The target is a GyrI-like domain-containing protein from Micrococcales: MDEIRLMEVVEQPVAAVRARVPVEDLSRCIEQSLRTVLASVSARGARTAGPPFARYRAVAADAVDVEIGFPVDPVVEDSGEVISSTLPAARVVEAIHRGPYDHLAGAYAEIERWMFDHHLTPSEEMWEVYEAGPESDPDPNTWRTRIVWPTVALMLTERNPS

The starting design is a minibinder of 81 residues: DAFARFFGSGRSAIILILIIFFRVVIFRYARSNPDDEARYEMRRLFRKYLRLIEDTDDDDEAIELLREFFEEMEEVVDEPR

Predicted starting complex, target first:
């Protein structure tokens, strides 16, 4: 796993589908949502501006609330199931996991320890960006998942002391 | 479909959910109740279930382990000391 770092990210316009599904349906939900978003973006004459993402908005034992889609340029309006949304501007902990998804848990465990040691408070929401995967190259060593985890910063609290 | 294969790993999704839930729960607990013993127990449970889920080759078993982890974490949070 590449170095864990604290950085600022800018607001990113996206086209996305929101869904609440059981964990066992998450993979199918992501697949179907990405197909729906791509079709909508193409029909609107817009284009994706980067790789797909999955944003985990809330997690419980029996359901996951997700937002799934692509960065877009230009910004698109709501159309059917596809909504205009943003990945927020935020101070985030970011890490890049290289390799097969089976090792992803180790990466997340390191991030949890890192945030605790640096006295950082994670947001309930976070997202993954799927920059490279099996269809781009069959070699698992080329696969990249960027993990983006905003720190909790109430606007009034975080931005005041500087 | 490239994206279907990329996101089709049920185990990766289950492990991500485990991590997100652990982080949300431990953070909420730490803000309202700074009990170091409970935080230590929650981290110990997280490591235990992470290993169990990583060691299974059956997605249905991994889902059941995830549910078990949620139940054990709720017990740690809800027990008075």
């Amino acid at each position: 796993m590449d170095e864990i770092r604290l950085m600022e990210v800018v607001e990113q316009p996206v086209a996305a589908v929101r869904a609440r599904v059981p964990v066992e349906d998450l993979s199918r939900c992501i697949e179907q949502s990405l197909r729906t978003v791509l079709a909508s973006v193409s029909a609107r004459g817009a284009r994706t501006a980067g790789p797909p993402f999955a944003r985990y908005r809330a997690v419980a034992a029996d359901a996951v609330d997700v937002e799934i889609g692509f960065p877009v340029d230009p910004v698109v309006e709501d159309s059917g199931e596809v909504i205009s949304s943003t990945l927020p501007a935020a101070r985030v902990v970011e890490a890049i996991h290289r390799g097969p998804y089976d090792h992803l848990a180790g990466a997340y465990a390191e991030i949890e320890r890192w945030m605790f040691d640096h006295h950082l408070t994670p947001s309930e929401e976070m997202w993954e960006v799927y920059e490279a995967g099996p269809e781009s190259d069959p070699d698992p060593n080329t696969w990249r998942t960027r993990i983006v985890w905003p720190t909790v910063a109430l606007m009034l609290t975080e931005r005041n002391p500087s | 479909d490239a994206f279907a294969r990329f996101f089709g790993s049920g185990r990766s999704a289950i492990i991500l959910i485990l991590i997100i839930f652990f982080r949300v729960v431990i953070f909420r607990y730490a803000r309202s109740n700074p009990d170091d013993e409970a935080r230590y127990e929650m981290r110990r449970l997280f490591r235990k279930y992470l290993r169990l889920i990583e060691d299974t080759d059956d997605d249905d078993e991994a889902i059941e382990l995830l549910r078990e982890f949620f139940e054990e974490m709720e017990e740690v949070v809800d027990e008075p000391r």

The site on the target has an aromatic and aliphatic middle, including Tyr56, Tyr108, Met126 and Trp149, with acidic residues such as Glu112 and Glu128 close by. The binder lays its second helix across this surface. Its first helix reaches toward target Tyr101, Tyr130 and the loop around Pro134, while its third and fourth helices add contacts that include salt bridges. All structures and effects on binding here are computed predictions, not laboratory measurements.

The first design, Leu16Ile + Ile17Ala, ranks about level with the starting sequence. Both positions lie in the binder's second helix. Leu16 touches target Tyr56, Tyr108 and Glu128, whereas isoleucine keeps only Tyr56. Ile17 meets target Val23, Leu26, Tyr56 and Val64, whereas the short alanine reaches only Val23. The interface thins without a clear penalty, which the contacts do not explain. The starting sequence remains the current lead.

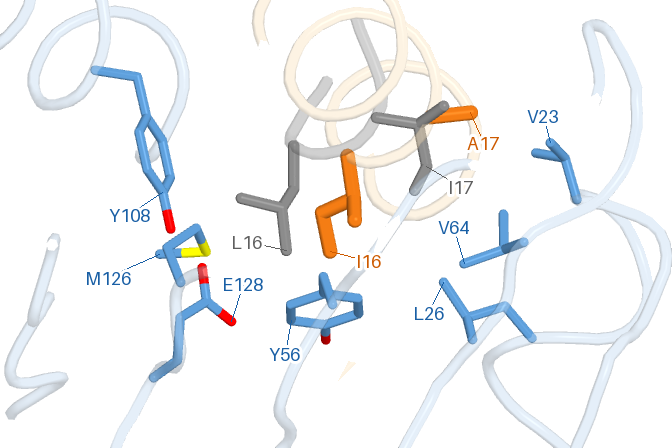
Leu16Ile + Ile17Ala, with old side chains in gray, new ones in orange, and target residues including Val23, Tyr56 and Tyr108 in blue. Each close-up shows one of several predicted models, with close polar atoms joined by dashes; some don't hold up in repeat predictions, and the text doesn't count them.

Phe6Trp, in the first helix, scores above the current lead. The phenylalanine rests against target Tyr101 and Tyr130. Tryptophan keeps both partners and extends to Ala132, Gly133 and Pro134 of the target. Elsewhere, binder Ser12 gains a hydrogen bond to target Asp102. The likely benefit is that the larger indole ring spans the tyrosines and the neighboring loop together. Trp6 is carried forward.

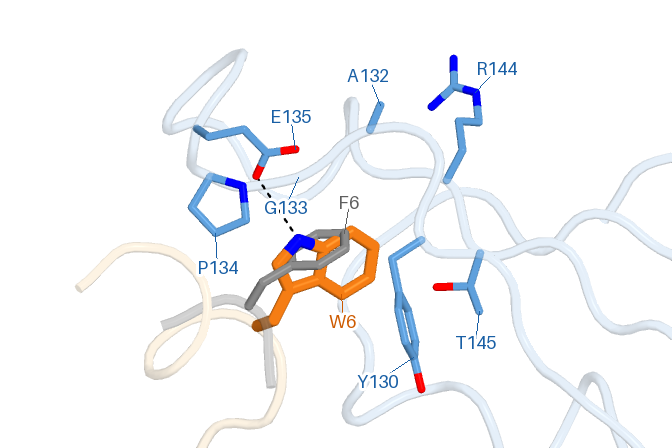
Phe6Trp beside target Tyr130, Ala132, Gly133 and Pro134.

With Trp6Ile + Phe21Trp, the design ranks lower. One edit removes the ring that lies along the target's Pro134 loop, and the other enlarges a second-helix residue that touches target Val59. The binder cannot be placed reliably in this prediction, so its new contacts are unknown. Either edit could be responsible, and neither is kept.

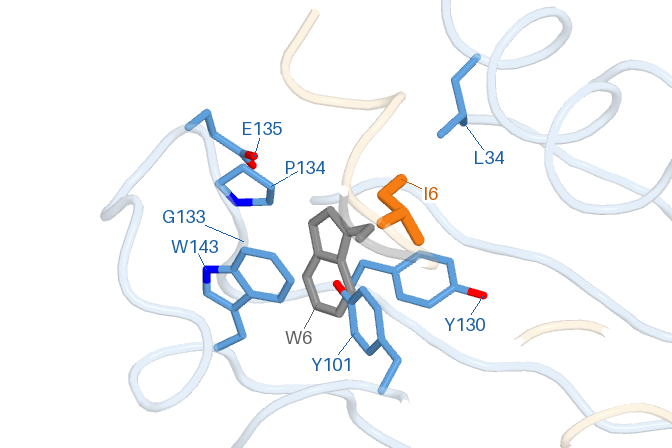
The Trp6Ile edit, with target Tyr101, Tyr130, Pro134 and Trp143.

Ile20Arg is inferior by the score to the current lead. Ile20 sits midway along the second helix, against target Tyr56, Val59 and Met126. The edit puts a long, charged side chain there, about one helical turn from the binder's own Arg23. The modelled complex is too uncertain to show where it goes. Two nearby positive charges may be unfavorable in this sequence, but that is conjecture. The current lead keeps Ile20.

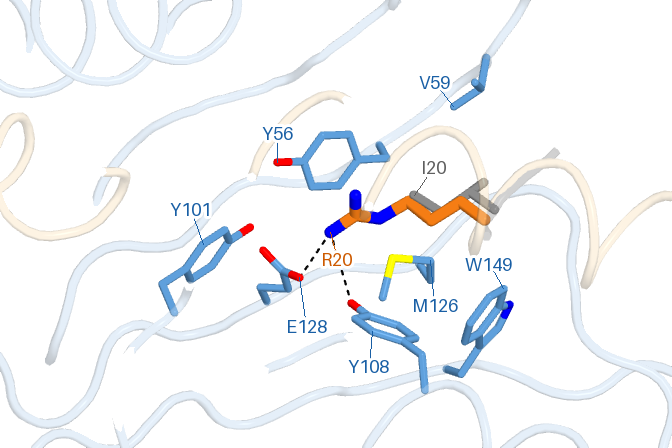
Ile20Arg among target Tyr56, Val59, Met126 and Glu128.

Phe27His, farther along the second helix, leaves the ranking essentially unchanged. Phenylalanine contacts Thr121 and Pro122 in a target loop, while the smaller, more polar histidine contacts only Thr121. Binder Arg43 also picks up target Phe116. This part of the site appears to accept either ring, and Phe27 stays.

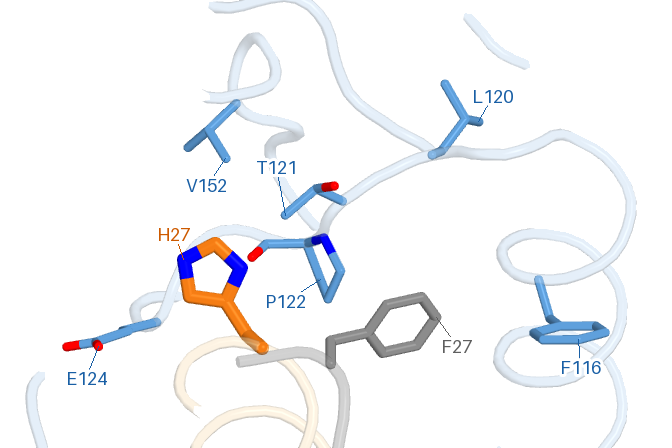
Phe27His near target Phe116, Thr121 and Pro122.

Ala13Gln, early in the second helix, is predicted to stabilize the complex. Alanine touches only target Leu26. Glutamine retains that contact, reaches target Tyr101 and forms a hydrogen bond with target Ser27, although binder Ser12 loses its bond to target Asp102. Glutamine plausibly suits this spot because its methylene groups can lie against nonpolar surface while its amide finds a polar partner. This design becomes the current lead.

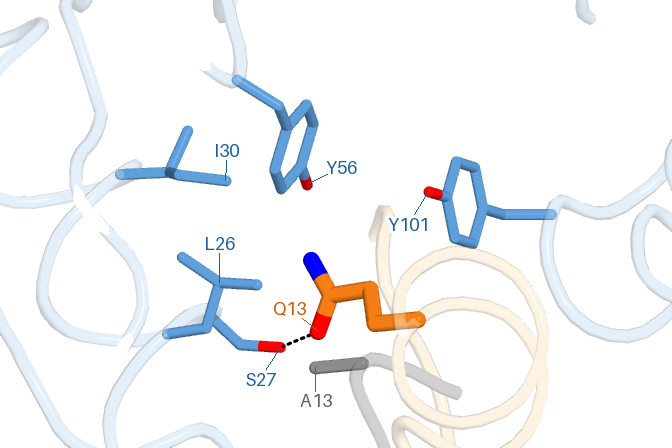
Ala13Gln with target Leu26, Ser27 and Tyr101.

In the fourth helix, Phe70Leu scores below the current lead. The binder's phenylalanine covers Ala60 and Ala61 in a target loop, and leucine holds on to Ala61 alone. Both side chains are hydrophobic, so the difference probably lies in shape and reach: a broad ring can cover more of a surface made of small residues. The edit is dropped.

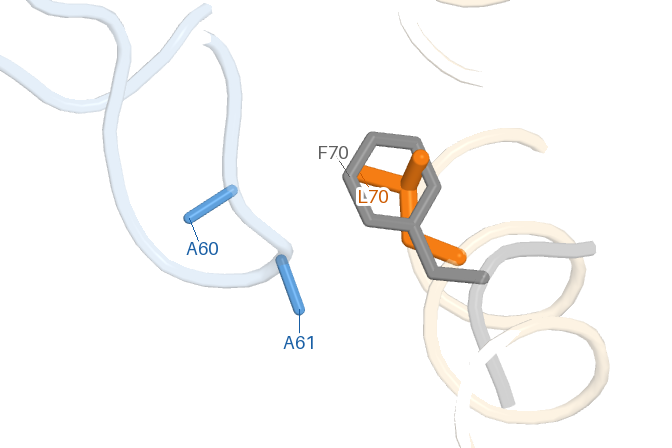
Phe70Leu next to target Ala60 and Ala61.

The design carrying Ile17Phe ranks far lower. In the current lead, Ile17 fits against target Tyr56, Val59 and Val64. Phenylalanine keeps the valines and exchanges Tyr56 for Val23, and the binder shifts on the target. Binder Ala2 and Phe3 lose their contacts with target Pro134 and Glu31, and the backbone of binder Ser9 loses a hydrogen bond to target Asp102. New contacts from binder Gln13 and Leu16 do not make up the difference. Since alanine was tolerated here alongside Leu16Ile, excess bulk seems a greater problem than a short side chain. Ile17 is retained.

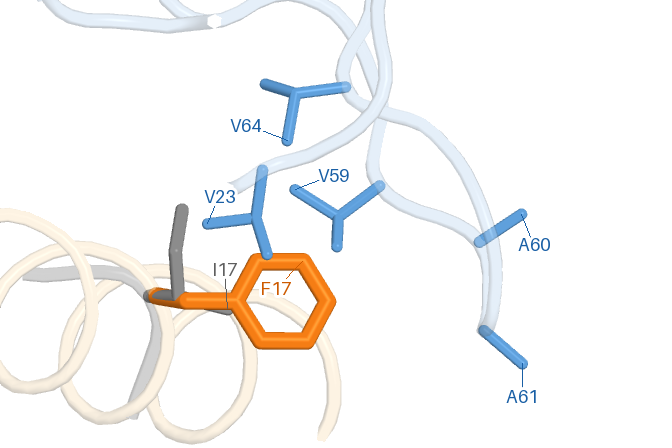
Ile17Phe, with the old binder laid onto the new pose, near target Val23, Val59 and Val64.

Ile20Met + Arg23Ile is superior by the score. Methionine meets the same target residues as the isoleucine it replaces: Tyr56, Val59 and Met126. At binder position 23, isoleucine gives up the arginine's salt bridge to target Glu112, still touches Glu112 and Pro122, and adds target Trp149. Binder Ile14, Ile17 and Ile19 gain nonpolar contacts, while Ser9 and Ser12 lose hydrogen bonds. A better hydrophobic fit along the helix may outweigh the polar losses, but the gain cannot be assigned to either edit alone. Both pass into the current lead.

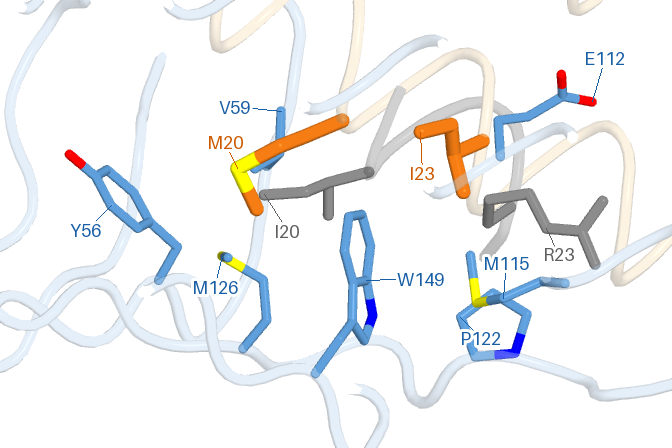
Ile20Met + Arg23Ile with target Tyr56, Glu112, Pro122, Met126 and Trp149.

Phe7Gln, in the loop after the first helix, is predicted to destabilize the complex severely. Phe7 nestles against target Ile30, Tyr101 and Tyr130, whereas glutamine merely grazes target Glu31. Its neighbors suffer too: binder Phe3 loses target Glu31 and Pro52, and the backbone of binder Ala4 loses its hydrogen bond to Glu31. The ring probably anchors this end of the binder in a hydrophobic patch that an amide fills poorly. Phe7 stays.

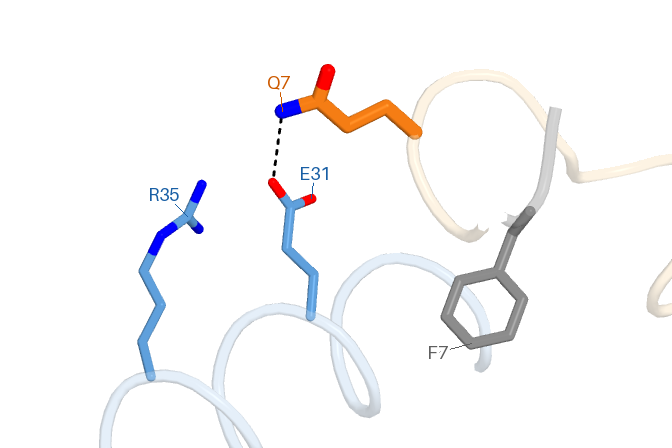
Phe7Gln, with the old binder superimposed on the new pose, beside target Glu31 and Arg35.

Ile14Tyr + Arg43Tyr ranks lower than the current lead. In the second helix, Tyr14 keeps the isoleucine's contact with target Val23 and adds Glu24. In the third, Tyr43 touches and hydrogen-bonds to target Glu112, where arginine made a salt bridge. Binder Phe27 also loses target Thr121. Giving up a charge pair is a plausible cost, though the added bulk at position 14 could matter as well. Both edits are discarded.

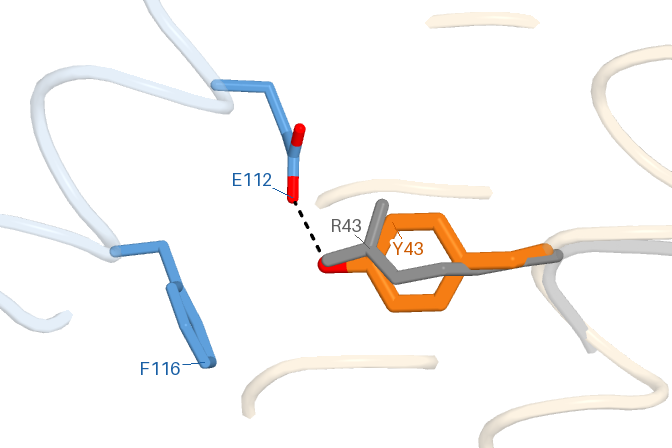
The Arg43Tyr edit, with target Glu112 and Phe116.

Trp6Lys scores below the current lead. Lysine still reaches target Tyr101, Tyr130 and Pro134 and adds Trp143, but it loses the tryptophan's contacts with Ala132 and Gly133. The backbone hydrogen bond from binder Ala4 to target Glu31 also disappears. A slender, flexible chain apparently has the length for this site but lacks the flat face that covers the loop. Trp6 is kept.

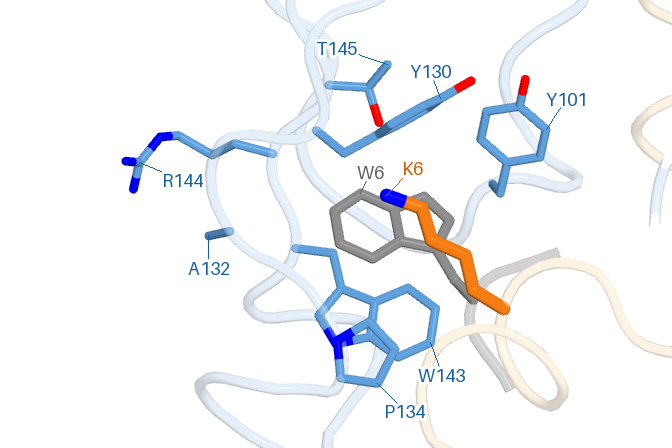
Trp6Lys among target Tyr101, Tyr130, Pro134 and Trp143.

Met20Arg ranks higher than the current lead. Methionine lies against target Tyr56, Val59 and Met126. Arginine runs along target Tyr56, Tyr108, Met126 and Trp149, forming a hydrogen bond with Tyr108 and a salt bridge with target Glu128. Binder Gln13 also recovers its bond to target Ser27. Arginine seems to use both features of this pocket, with its carbon chain against the nonpolar wall and its charged tip at the acid. Arg20 is carried forward.

The same residue scored below the lead of the time when it arrived as Ile20Arg. That binder had Ala13 and Arg23, whereas this one has Gln13 and Ile23. Removing the neighboring positive charge may be what lets Arg20 settle, but no design separates that change from the one at position 13. A residue's value depends on the sequence around it.

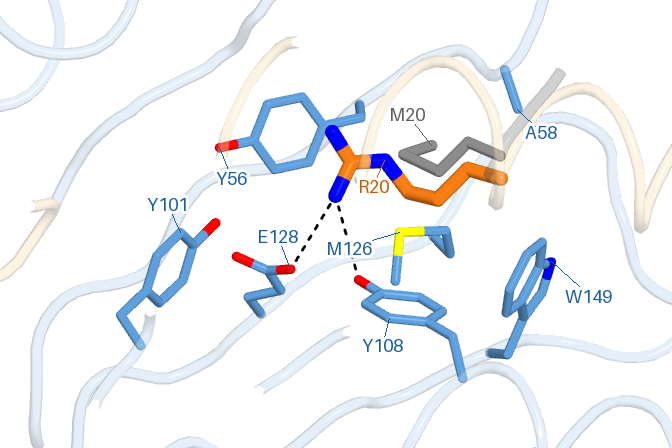
Met20Arg with target Tyr56, Tyr108, Met126, Glu128 and Trp149.

Ile26Phe scores on a par with the current lead. This second-helix isoleucine only brushes target Glu112, and phenylalanine makes similarly faint contact with Glu112 and Phe116. The position appears too peripheral for a larger hydrophobic group to matter, and Ile26 remains.

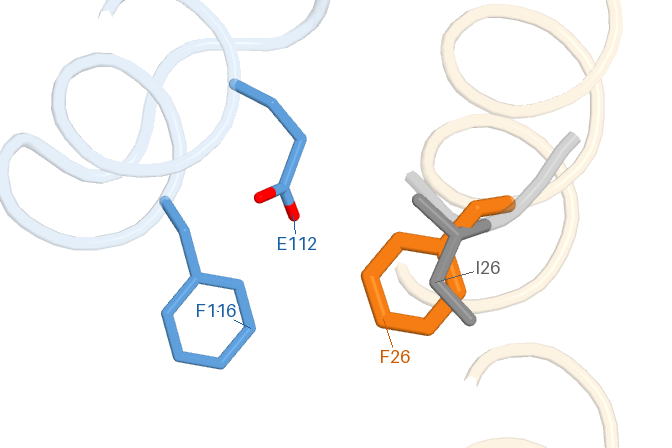
Ile26Phe near target Glu112 and Phe116.

Arg20Val + Ile23Lys is far inferior by the score. Valine touches target Val59, Met126 and Trp149, but cannot make the arginine's hydrogen bond to Tyr108 or its salt bridge to Glu128. Lysine keeps the isoleucine's contacts with target Glu112, Pro122 and Trp149 while losing Tyr108. Elsewhere, binder Gln13 loses its bond to target Ser27, and binder Asp1 comes close to the like-charged target Glu31. The lost polar interactions at position 20 probably contribute, although the two edits are not tested apart. Neither is adopted.

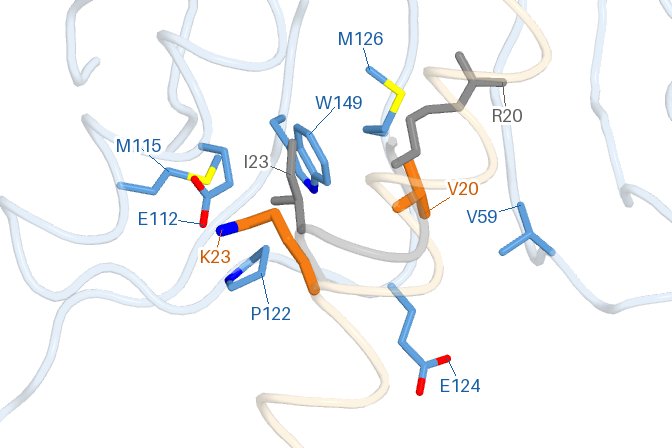
Arg20Val + Ile23Lys with target Val59, Glu112, Pro122, Met126 and Trp149.

Ser12Gly, near the start of the second helix, is predicted to destabilize the complex. In the current lead, serine sits against target Asp102 and hydrogen-bonds to it, while glycine hardly reaches it. The salt bridge from binder Arg67 to target Asp62 is lost as well. The missing hydroxyl is a likely cause, and glycine's low helix propensity may add to the cost. Ser12 stays.

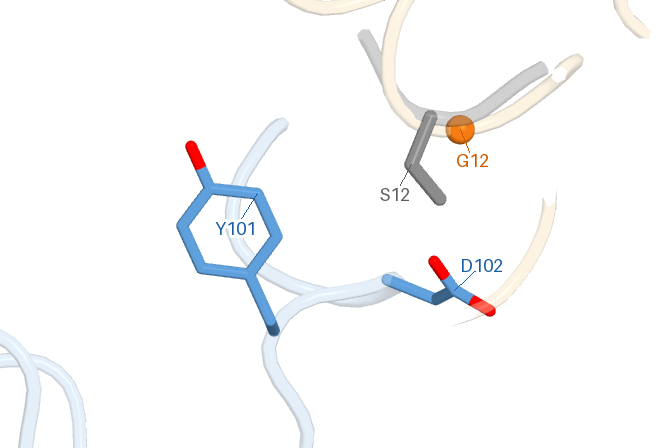
Ser12Gly beside target Tyr101 and Asp102.

The best design overall is the one produced by Met20Arg. It differs from the start by Phe6Trp + Ala13Gln + Ile20Arg + Arg23Ile, ranks far higher than the starting design, and has a confidently predicted interface.

Its sequence is: DAFARWFGSGRSQIILILIRFFIVVIFRYARSNPDDEARYEMRRLFRKYLRLIEDTDDDDEAIELLREFFEEMEEVVDEPR

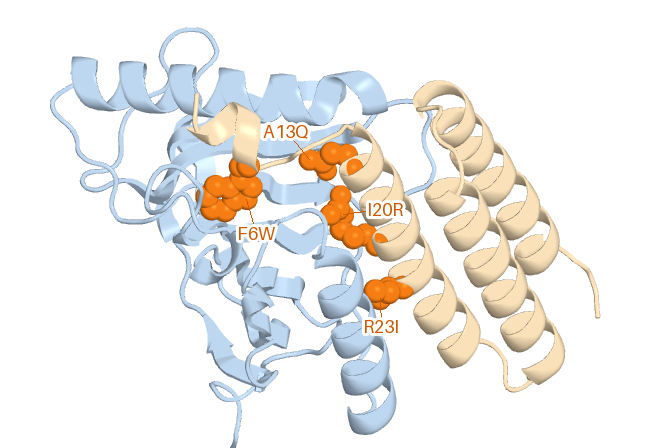
The whole final complex, with the target in pale blue, the binder in pale orange, and side chains that differ from the start as orange spheres.

Against this target, the predictions favor aromatic anchors near the binder's N terminus: tryptophan at position 6 for target Tyr130 and the Pro134 loop, and phenylalanine at 7 for target Ile30, Tyr101 and Tyr130. Along the second helix they favor a largely hydrophobic face, with polar groups where the target offers partners. Binder Ser12 pairs with target Asp102, Gln13 with target Ser27, and Arg20 with target Tyr108 and Glu128, the arginine being favored in the company of Gln13 and Ile23. Farther out, they support a phenylalanine at binder position 70 over target Ala60 and, less certainly, an arginine at 43 opposite target Glu112.

The predictions disfavor a bulky ring at binder position 17, lysine at 6, glutamine at 7, glycine at 12 and leucine at 70. Arginines at both 20 and 23 call for caution, and valine at 20 combined with lysine at 23 is strongly disfavored. Positions 26 and 27 tolerate the edits tried but show no predicted gain from them.